The starting design is an 83-residue minibinder that lays its beta sheet against a helical region and a strand of its target, a putative quinol monooxygenase from Phaeobacter. Every structure and binding effect here is computed, not measured.

Target: MQEAIIVTIKPIRETREAIISMLKEMIRKTQDFPGCLTARFLDSQDRKELVIFQVWDSSEALEAYLTWRAERGDFMQINDYIEEEQVFRTYSVLV

Starting design: MVIRVKKKGRTFTFIVGKGYVFARLPGGYHVFIPLEELKNLTFRELLEKMKKNPNSEMADSFEDSDLSEEDLLEIERLVKEKL

Predicted starting complex, target first:
Amino acid sequence: MQEAIIVTIKPIRETREAIISMLKEMIRKTQDFPGCLTARFLDSQDRKELVIFQVWDSSEALEAYLTWRAERGDFMQINDYIEEEQVFRTYSVLV
Amino acid sequence: MVIRVKKKGRTFTFIVGKGYVFARLPGGYHVFIPLEELKNLTFRELLEKMKKNPNSEMADSFEDSDLSEEDLLEIERLVKEKL
């Protein structure tokens, strides 16, 4: 069953462009990771929130990807650029 | 390293990263726990700290999972044994 993940990020205003550049690079690599069906990087209209939206072929593929990122330390890398911890939520894809 | 704990028919997955644990919790919730905090705080203290944040997903997942205090202590013990 396909699984989606939504990551919500509140960037620190003074370094907003740095985290956007960093995440663009990361998400381009996500798009090539086995089982990734789509990966998009979104900005809110008020520019206070960034959203990463991904759909995966299976929950196993998504977990493999998350494990790969965590073991590399990639999530800690952005901590200096965010106001609050990232919010991650997963969903079953119905359509 | 991935630690899986099963309690009340639900799976709690803890991915050990560099300097932190990334917890995948029932209900699609996820929590980032710095390793130093995990070593120095109980899960109850972590929950109390997180409840002061309006987006406390660990507290929400644990409430939705109907966990007793004994369940919480067992999950904590199993996770900390592997660290």
């Amino acid at each position: 069953m396909q699984e989606a993940i939504i990551v919500t990020i509140k960037p620190i205003r003074e370094t907003r462009e740095a985290i956007i550049s960093m995440l663009k690079e990361m998400i381009r690599k996500t798009q090539d990771f086995p089982g990734c069906l789509t990966a998009r990087f979104l900005d809110s209209q008020d520019r206070k929130e960034l959203v990463i939206f991904q759909v995966w072929d299976s929950s196993e593929a998504l977990e493999a990807y998350l494990t790969w990122r965590a073991e590399r330390g990639d999530f800690m890398q952005i901590n200096d650029y965010i106001e609050e911890e990232q919010v991650f939520r997963t969903y079953s894809v119905l359509v | 390293m991935v630690i899986r704990v099963k309690k009340k028919g639900r799976t709690f997955t803890f991915i050990v990263g560099k300097g932190y644990v990334f917890a995948r919790l029932p209900g699609g919730y996820h929590v980032f726990i710095p390793l130093e905090e995990l070593k120095n705080l109980t899960f109850r203290e972590l929950l109390e700290k997180m409840k002061k944040n309006p987006n406390s997903e660990m507290a929400d997942s644990f409430e939705d999972s109907d966990l007793s205090e004994e369940d919480l202590l067992e999950i904590e013990r199993l996770v900390k044994e592997k660290l």

Binder Y20, F22 and F32 cover a nonpolar patch that includes target L66, F75, M76 and F88. Binder R4 and R24 form salt bridges with target E63, while binder strand 4 runs alongside target F88 to T90. All swaps are in the binder, each made on the working design, the best so far.

## Candidate 1

Problem: What does F22Y, in strand 3, do?

Solution: It is predicted to weaken binding. Binder F22 rests against target L66, F75 and F88. A hydroxyl may suit that nonpolar site poorly, but the variant cannot be placed reliably.

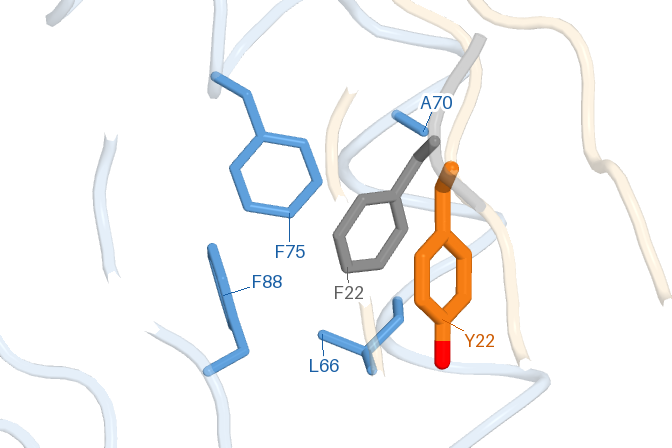
F22Y (old side chain gray, new orange) with target L66, F75 and F88 (blue). Throughout, dashed lines are the polar contacts of just the one model drawn; the description keeps to bonds found in a majority of the models.

## Candidate 2

Problem: How do K18Y, in a loop, and R24L, in strand 3, fare together?

Solution: Computed binding drops sharply. Binder K18 lies against target E71, R72 and G73, and binder R24 meets target E63 and L66. The new contacts are uncertain, and this pair cannot separate the two effects.

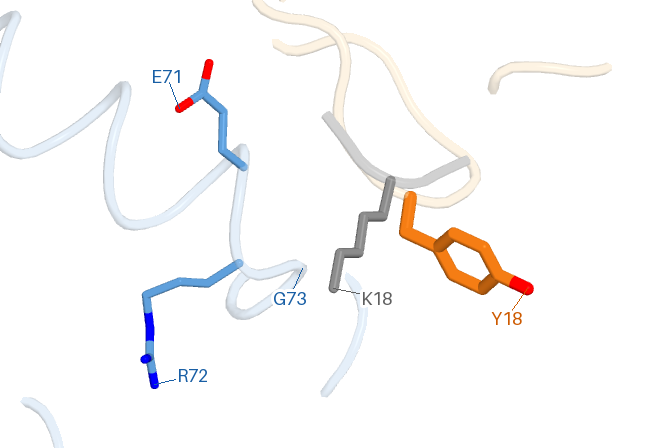
K18Y with target E71, R72 and G73.

## Candidate 3

Problem: What about R24L alone?

Solution: The calculation disfavors it. No dependable pose emerges, but leucine cannot replace arginine's salt bridge to target E63. The milder loss suggests that K18Y adds its own cost in candidate 2.

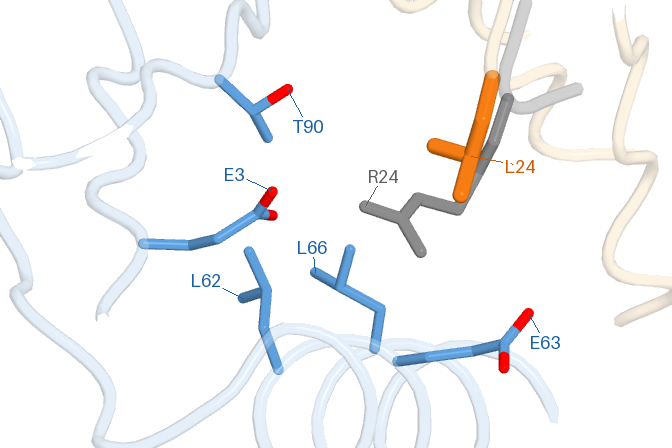
R24L with target E3, E63 and L66.

## Candidate 4

Problem: What follows from F32I, in strand 4?

Solution: Computed binding goes up, and this becomes the working design. Isoleucine keeps target F75 and trades M76 and E85 for F88. Binder K18 and Y20 gain hydrogen bonds to the target backbone, so the smaller side chain may let the sheet settle better.

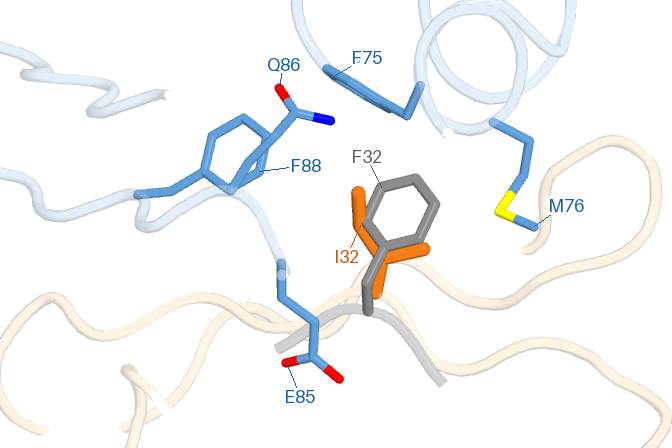
F32I with target F75, M76, E85 and F88.

## Candidate 5

Problem: How do H30N and V31A, both in strand 4, compare?

Solution: They give a better predicted binder and are carried forward. Asparagine gives up histidine's packing against target T90 but adds a hydrogen bond to the target F88 backbone. Binder position 31 has no lasting contact before or after. Neither swap is tested alone.

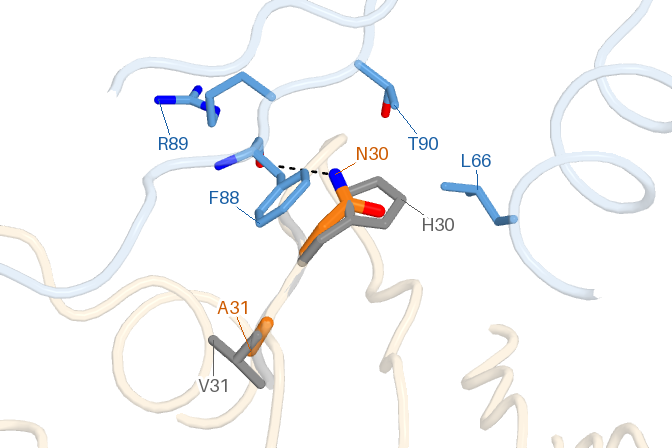
H30N and V31A with target F88, R89 and T90.

## Candidate 6

Problem: What happens with Y20D, in strand 3, plus N53I, in helix 2?

Solution: Predicted binding weakens. Tyrosine hydrogen-bonds to the backbone of target R69 and A70 and covers A70, G73, F75 and M76; aspartate keeps only M76. Binder position 53 merely grazes the target either way, making the lost ring the likelier cause.

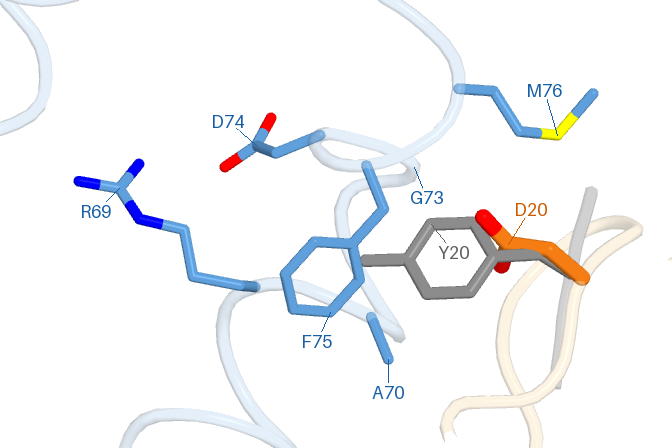
Y20D with target R69, A70, F75 and M76.

## Candidate 7

Problem: Where does I32M leave the design?

Solution: Computed binding is essentially unchanged, and isoleucine stays. Methionine keeps target F75 and F88 and adds M76, but binder Y20 and F22 lose touch with target F75. These changes may cancel.

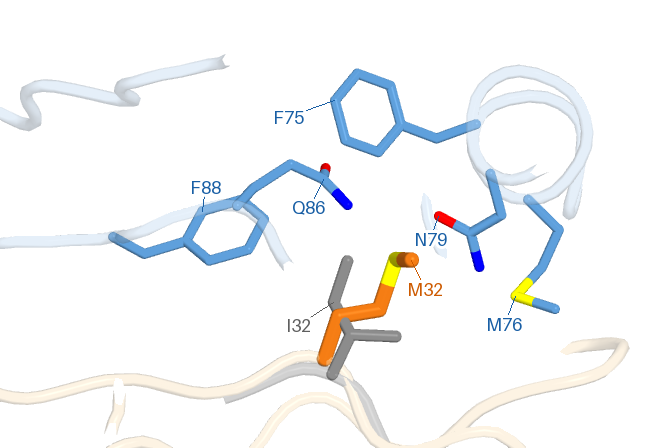
I32M with target F75, M76 and F88.

## Candidate 8

Problem: What do Y20K and R24L do together?

Solution: They make a much poorer predicted binder, with no trustworthy pose. The swaps remove both the tyrosine that spans target A70 to M76 and the arginine that pairs with target E3 and E63, plausibly costing two anchors.

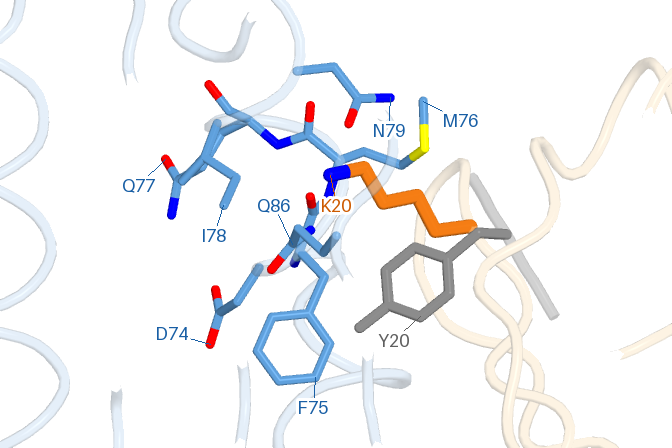
Y20K, laid onto the earlier design's pose, with target D74, F75 and M76.

## Candidate 9

Problem: How does K18S fare with Y20L?

Solution: Computed binding goes down. Serine trades packing against target R72 for a hydrogen bond to the target E71 backbone. Leucine keeps some of tyrosine's packing but loses target F75 and both hydrogen bonds, suggesting that nonpolar bulk alone falls short.

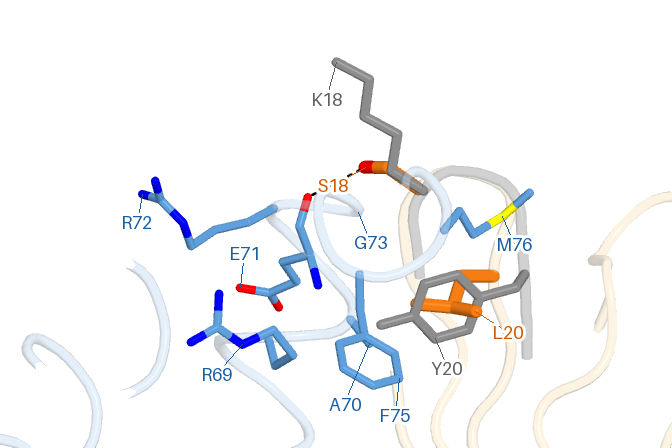
Y20L and K18S with target A70, E71, R72 and F75.

## Candidate 10

Problem: What comes of R4P, in strand 1, with R24Q?

Solution: The calculation strongly disfavors them. Both salt bridges to target E63 vanish, along with the one to E3. Glutamine only brushes the target, while proline makes no stable contact and may also distort its strand.

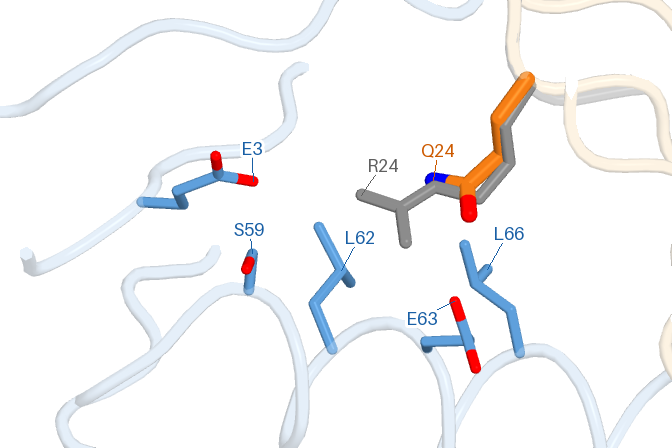
R24Q with target E3, S59, E63 and L66.

## Candidate 11

Problem: What is the effect of K18A?

Solution: It is predicted to weaken binding. Alanine keeps the backbone hydrogen bond to target A70 but no longer reaches R72, so side-chain length may matter. Binder N30 also loses a backbone bond to target F88.

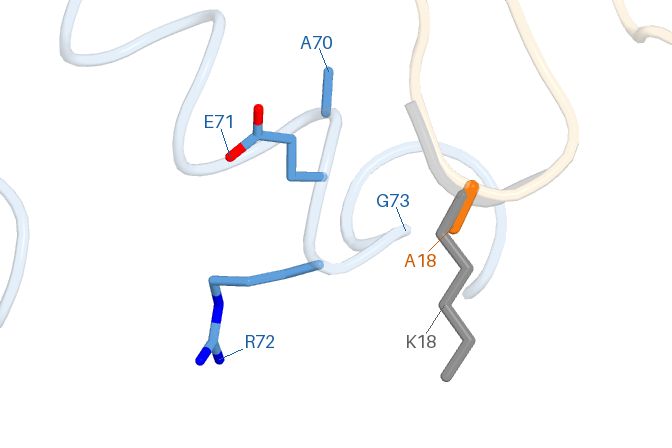
K18A with target A70 and R72.

## Candidate 12

Problem: How do T13L, in strand 2, and N53R perform?

Solution: Computed binding falls steeply. Both positions go from glancing to real contact: leucine presses on target E63, and arginine pairs with target E85. However, binder R24 loses its salt bridge to target E63, perhaps because leucine crowds that charge.

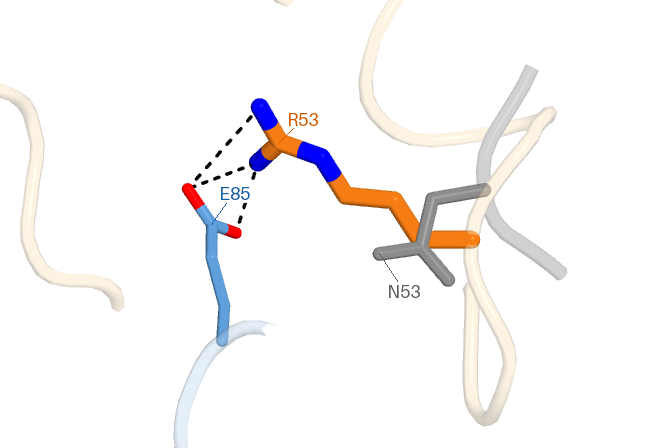
N53R with target E85.

## Candidate 13

Problem: What does the loop swap P54K do?

Solution: It is predicted to strengthen binding and joins the working design. Proline has no steady contact, lysine just skims target E84, and binder N30 loses a backbone bond to target F88. These contacts do not explain the gain, though attraction to the acidic loop might contribute.

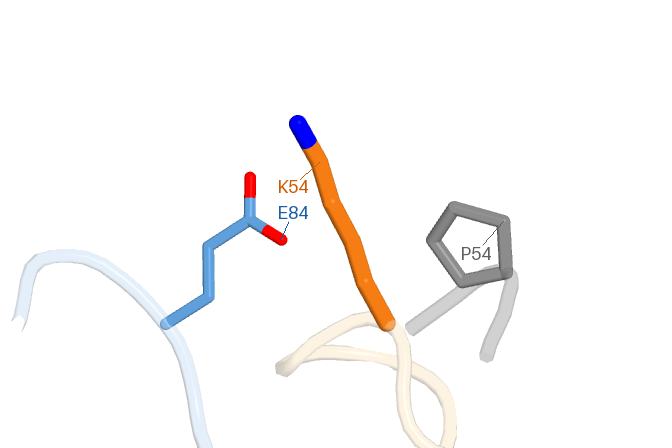
P54K with target E84.

## Candidate 14

Problem: What happens when K18M accompanies F22L?

Solution: The pair is a far poorer predicted binder. Methionine preserves lysine's contacts, whereas leucine keeps target L66 but loses F75 and F88. Binder R24 also loses its hydrogen bond to target S59. This points toward F22L without isolating it.

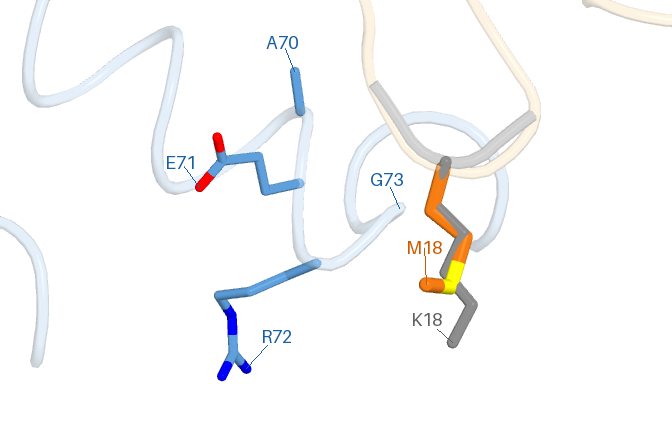
K18M with target A70 and R72.

## Candidate 15

Problem: How does F22I compare?

Solution: Computed binding declines. Isoleucine holds target L66 and F88 but misses F75, and binder R24 loses its links to target S59 and E63. New backbone bonds to target F88 and R89 apparently cannot compensate.

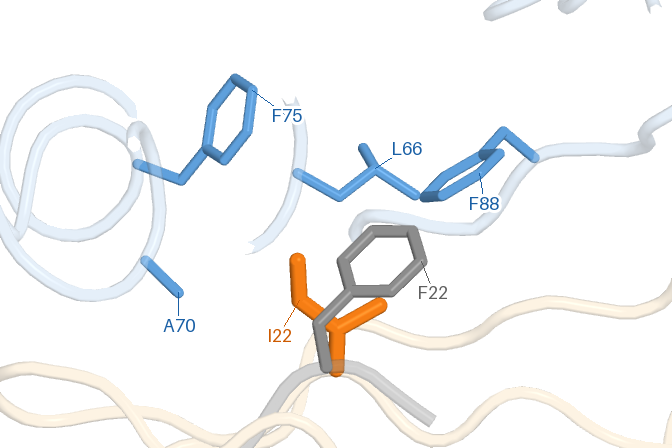
F22I with target L66, F75 and F88.

## Candidate 16

Problem: What follows from R24H?

Solution: It is disfavored by the calculation. Arginine engages target E3, S59, E63 and L66, while histidine only leans on target T90. It is probably too short and too weakly charged to bridge the two glutamates.

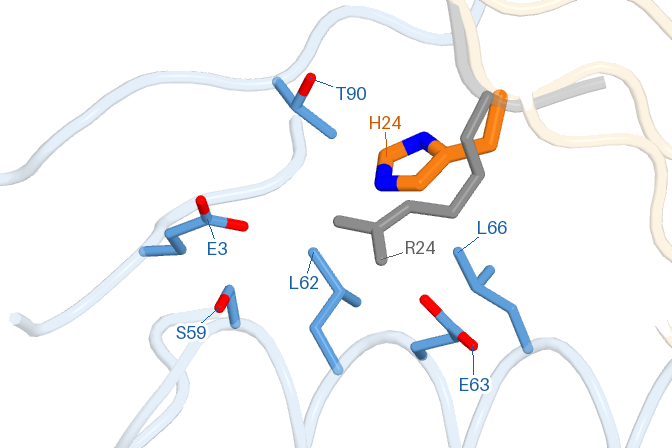
R24H with target E3, S59, E63 and T90.

## Candidate 17

Problem: How do the loop swaps G17A and N55S fare?

Solution: Predicted binding weakens greatly. Alanine sits against target A70, which glycine only grazes, but binder K18 loses its backbone bond there, perhaps because the loop shifts. Serine drops asparagine's hydrogen bond and packing with target E85. Either swap could be responsible.

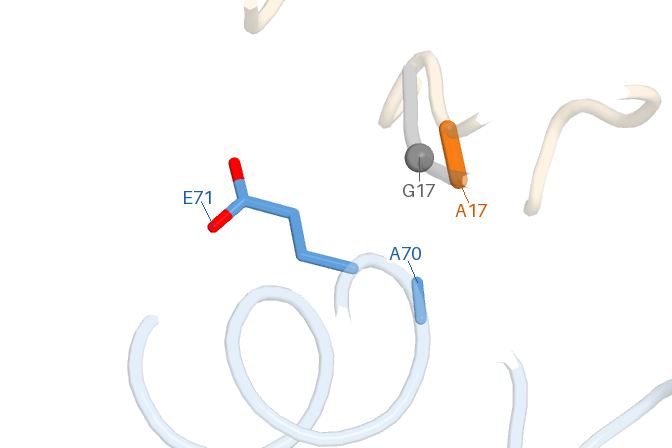
G17A with target A70 and E71.

## Candidate 18

Problem: What is the effect of I15H, in strand 2?

Solution: Computed binding goes down sharply. Isoleucine nestles against target L66 and T67. Histidine contacts target E63 and L66 and hydrogen-bonds to T67, while binder R24 loses its bond to target S59. A polar ring may fit this site poorly.

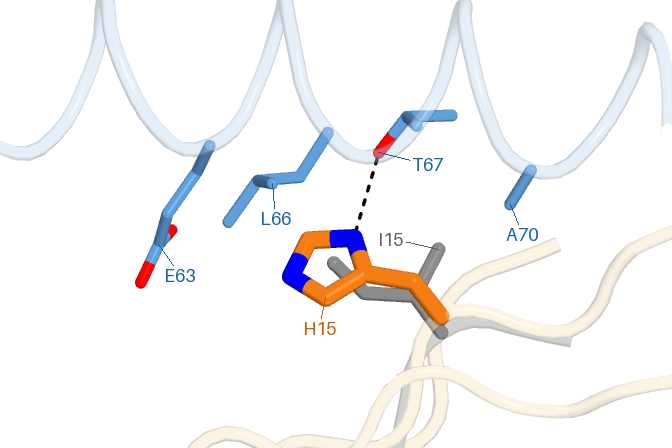
I15H with target E63, L66 and T67.

## What the target wants

The best design is candidate 13, which carries H30N, V31A, F32I and P54K and is a far better predicted binder than the start, with a confidently modelled interface.

Final design: MVIRVKKKGRTFTFIVGKGYVFARLPGGYNAIIPLEELKNLTFRELLEKMKKNKNSEMADSFEDSDLSEEDLLEIERLVKEKL

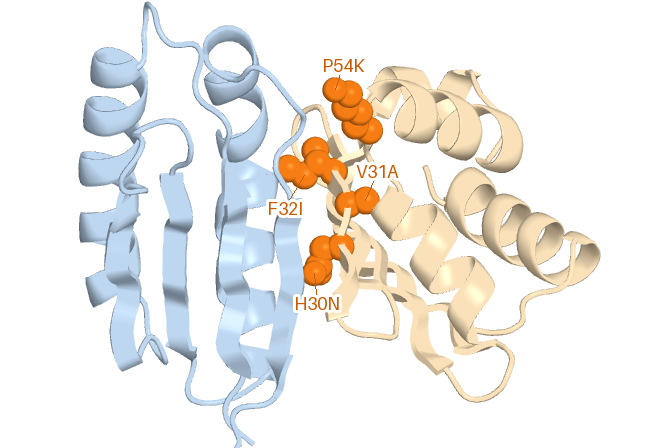
The final complex, with the target pale blue, the binder pale orange and side chains that differ from the start as orange spheres.

The predictions favor a nonpolar center over target L66, F75 and F88, built from binder I15, F22 and a nonaromatic side chain, isoleucine or methionine, at 32. Tyrosine suits binder position 20, where it combines packing with hydrogen bonds to the target backbone. Arginine suits position 24, reaching target E3, S59 and E63, with binder R4 also pairing with target E63.

Around the edge, the favored binder has lysine at 18 and 54, the N30 and A31 pair in the strand beside target F88, and its original G17 and N55. The predictions argue against replacing the binder's rings at 20 and 22, putting a polar ring at 15, or gaining peripheral contacts at the expense of binder R24's salt bridges.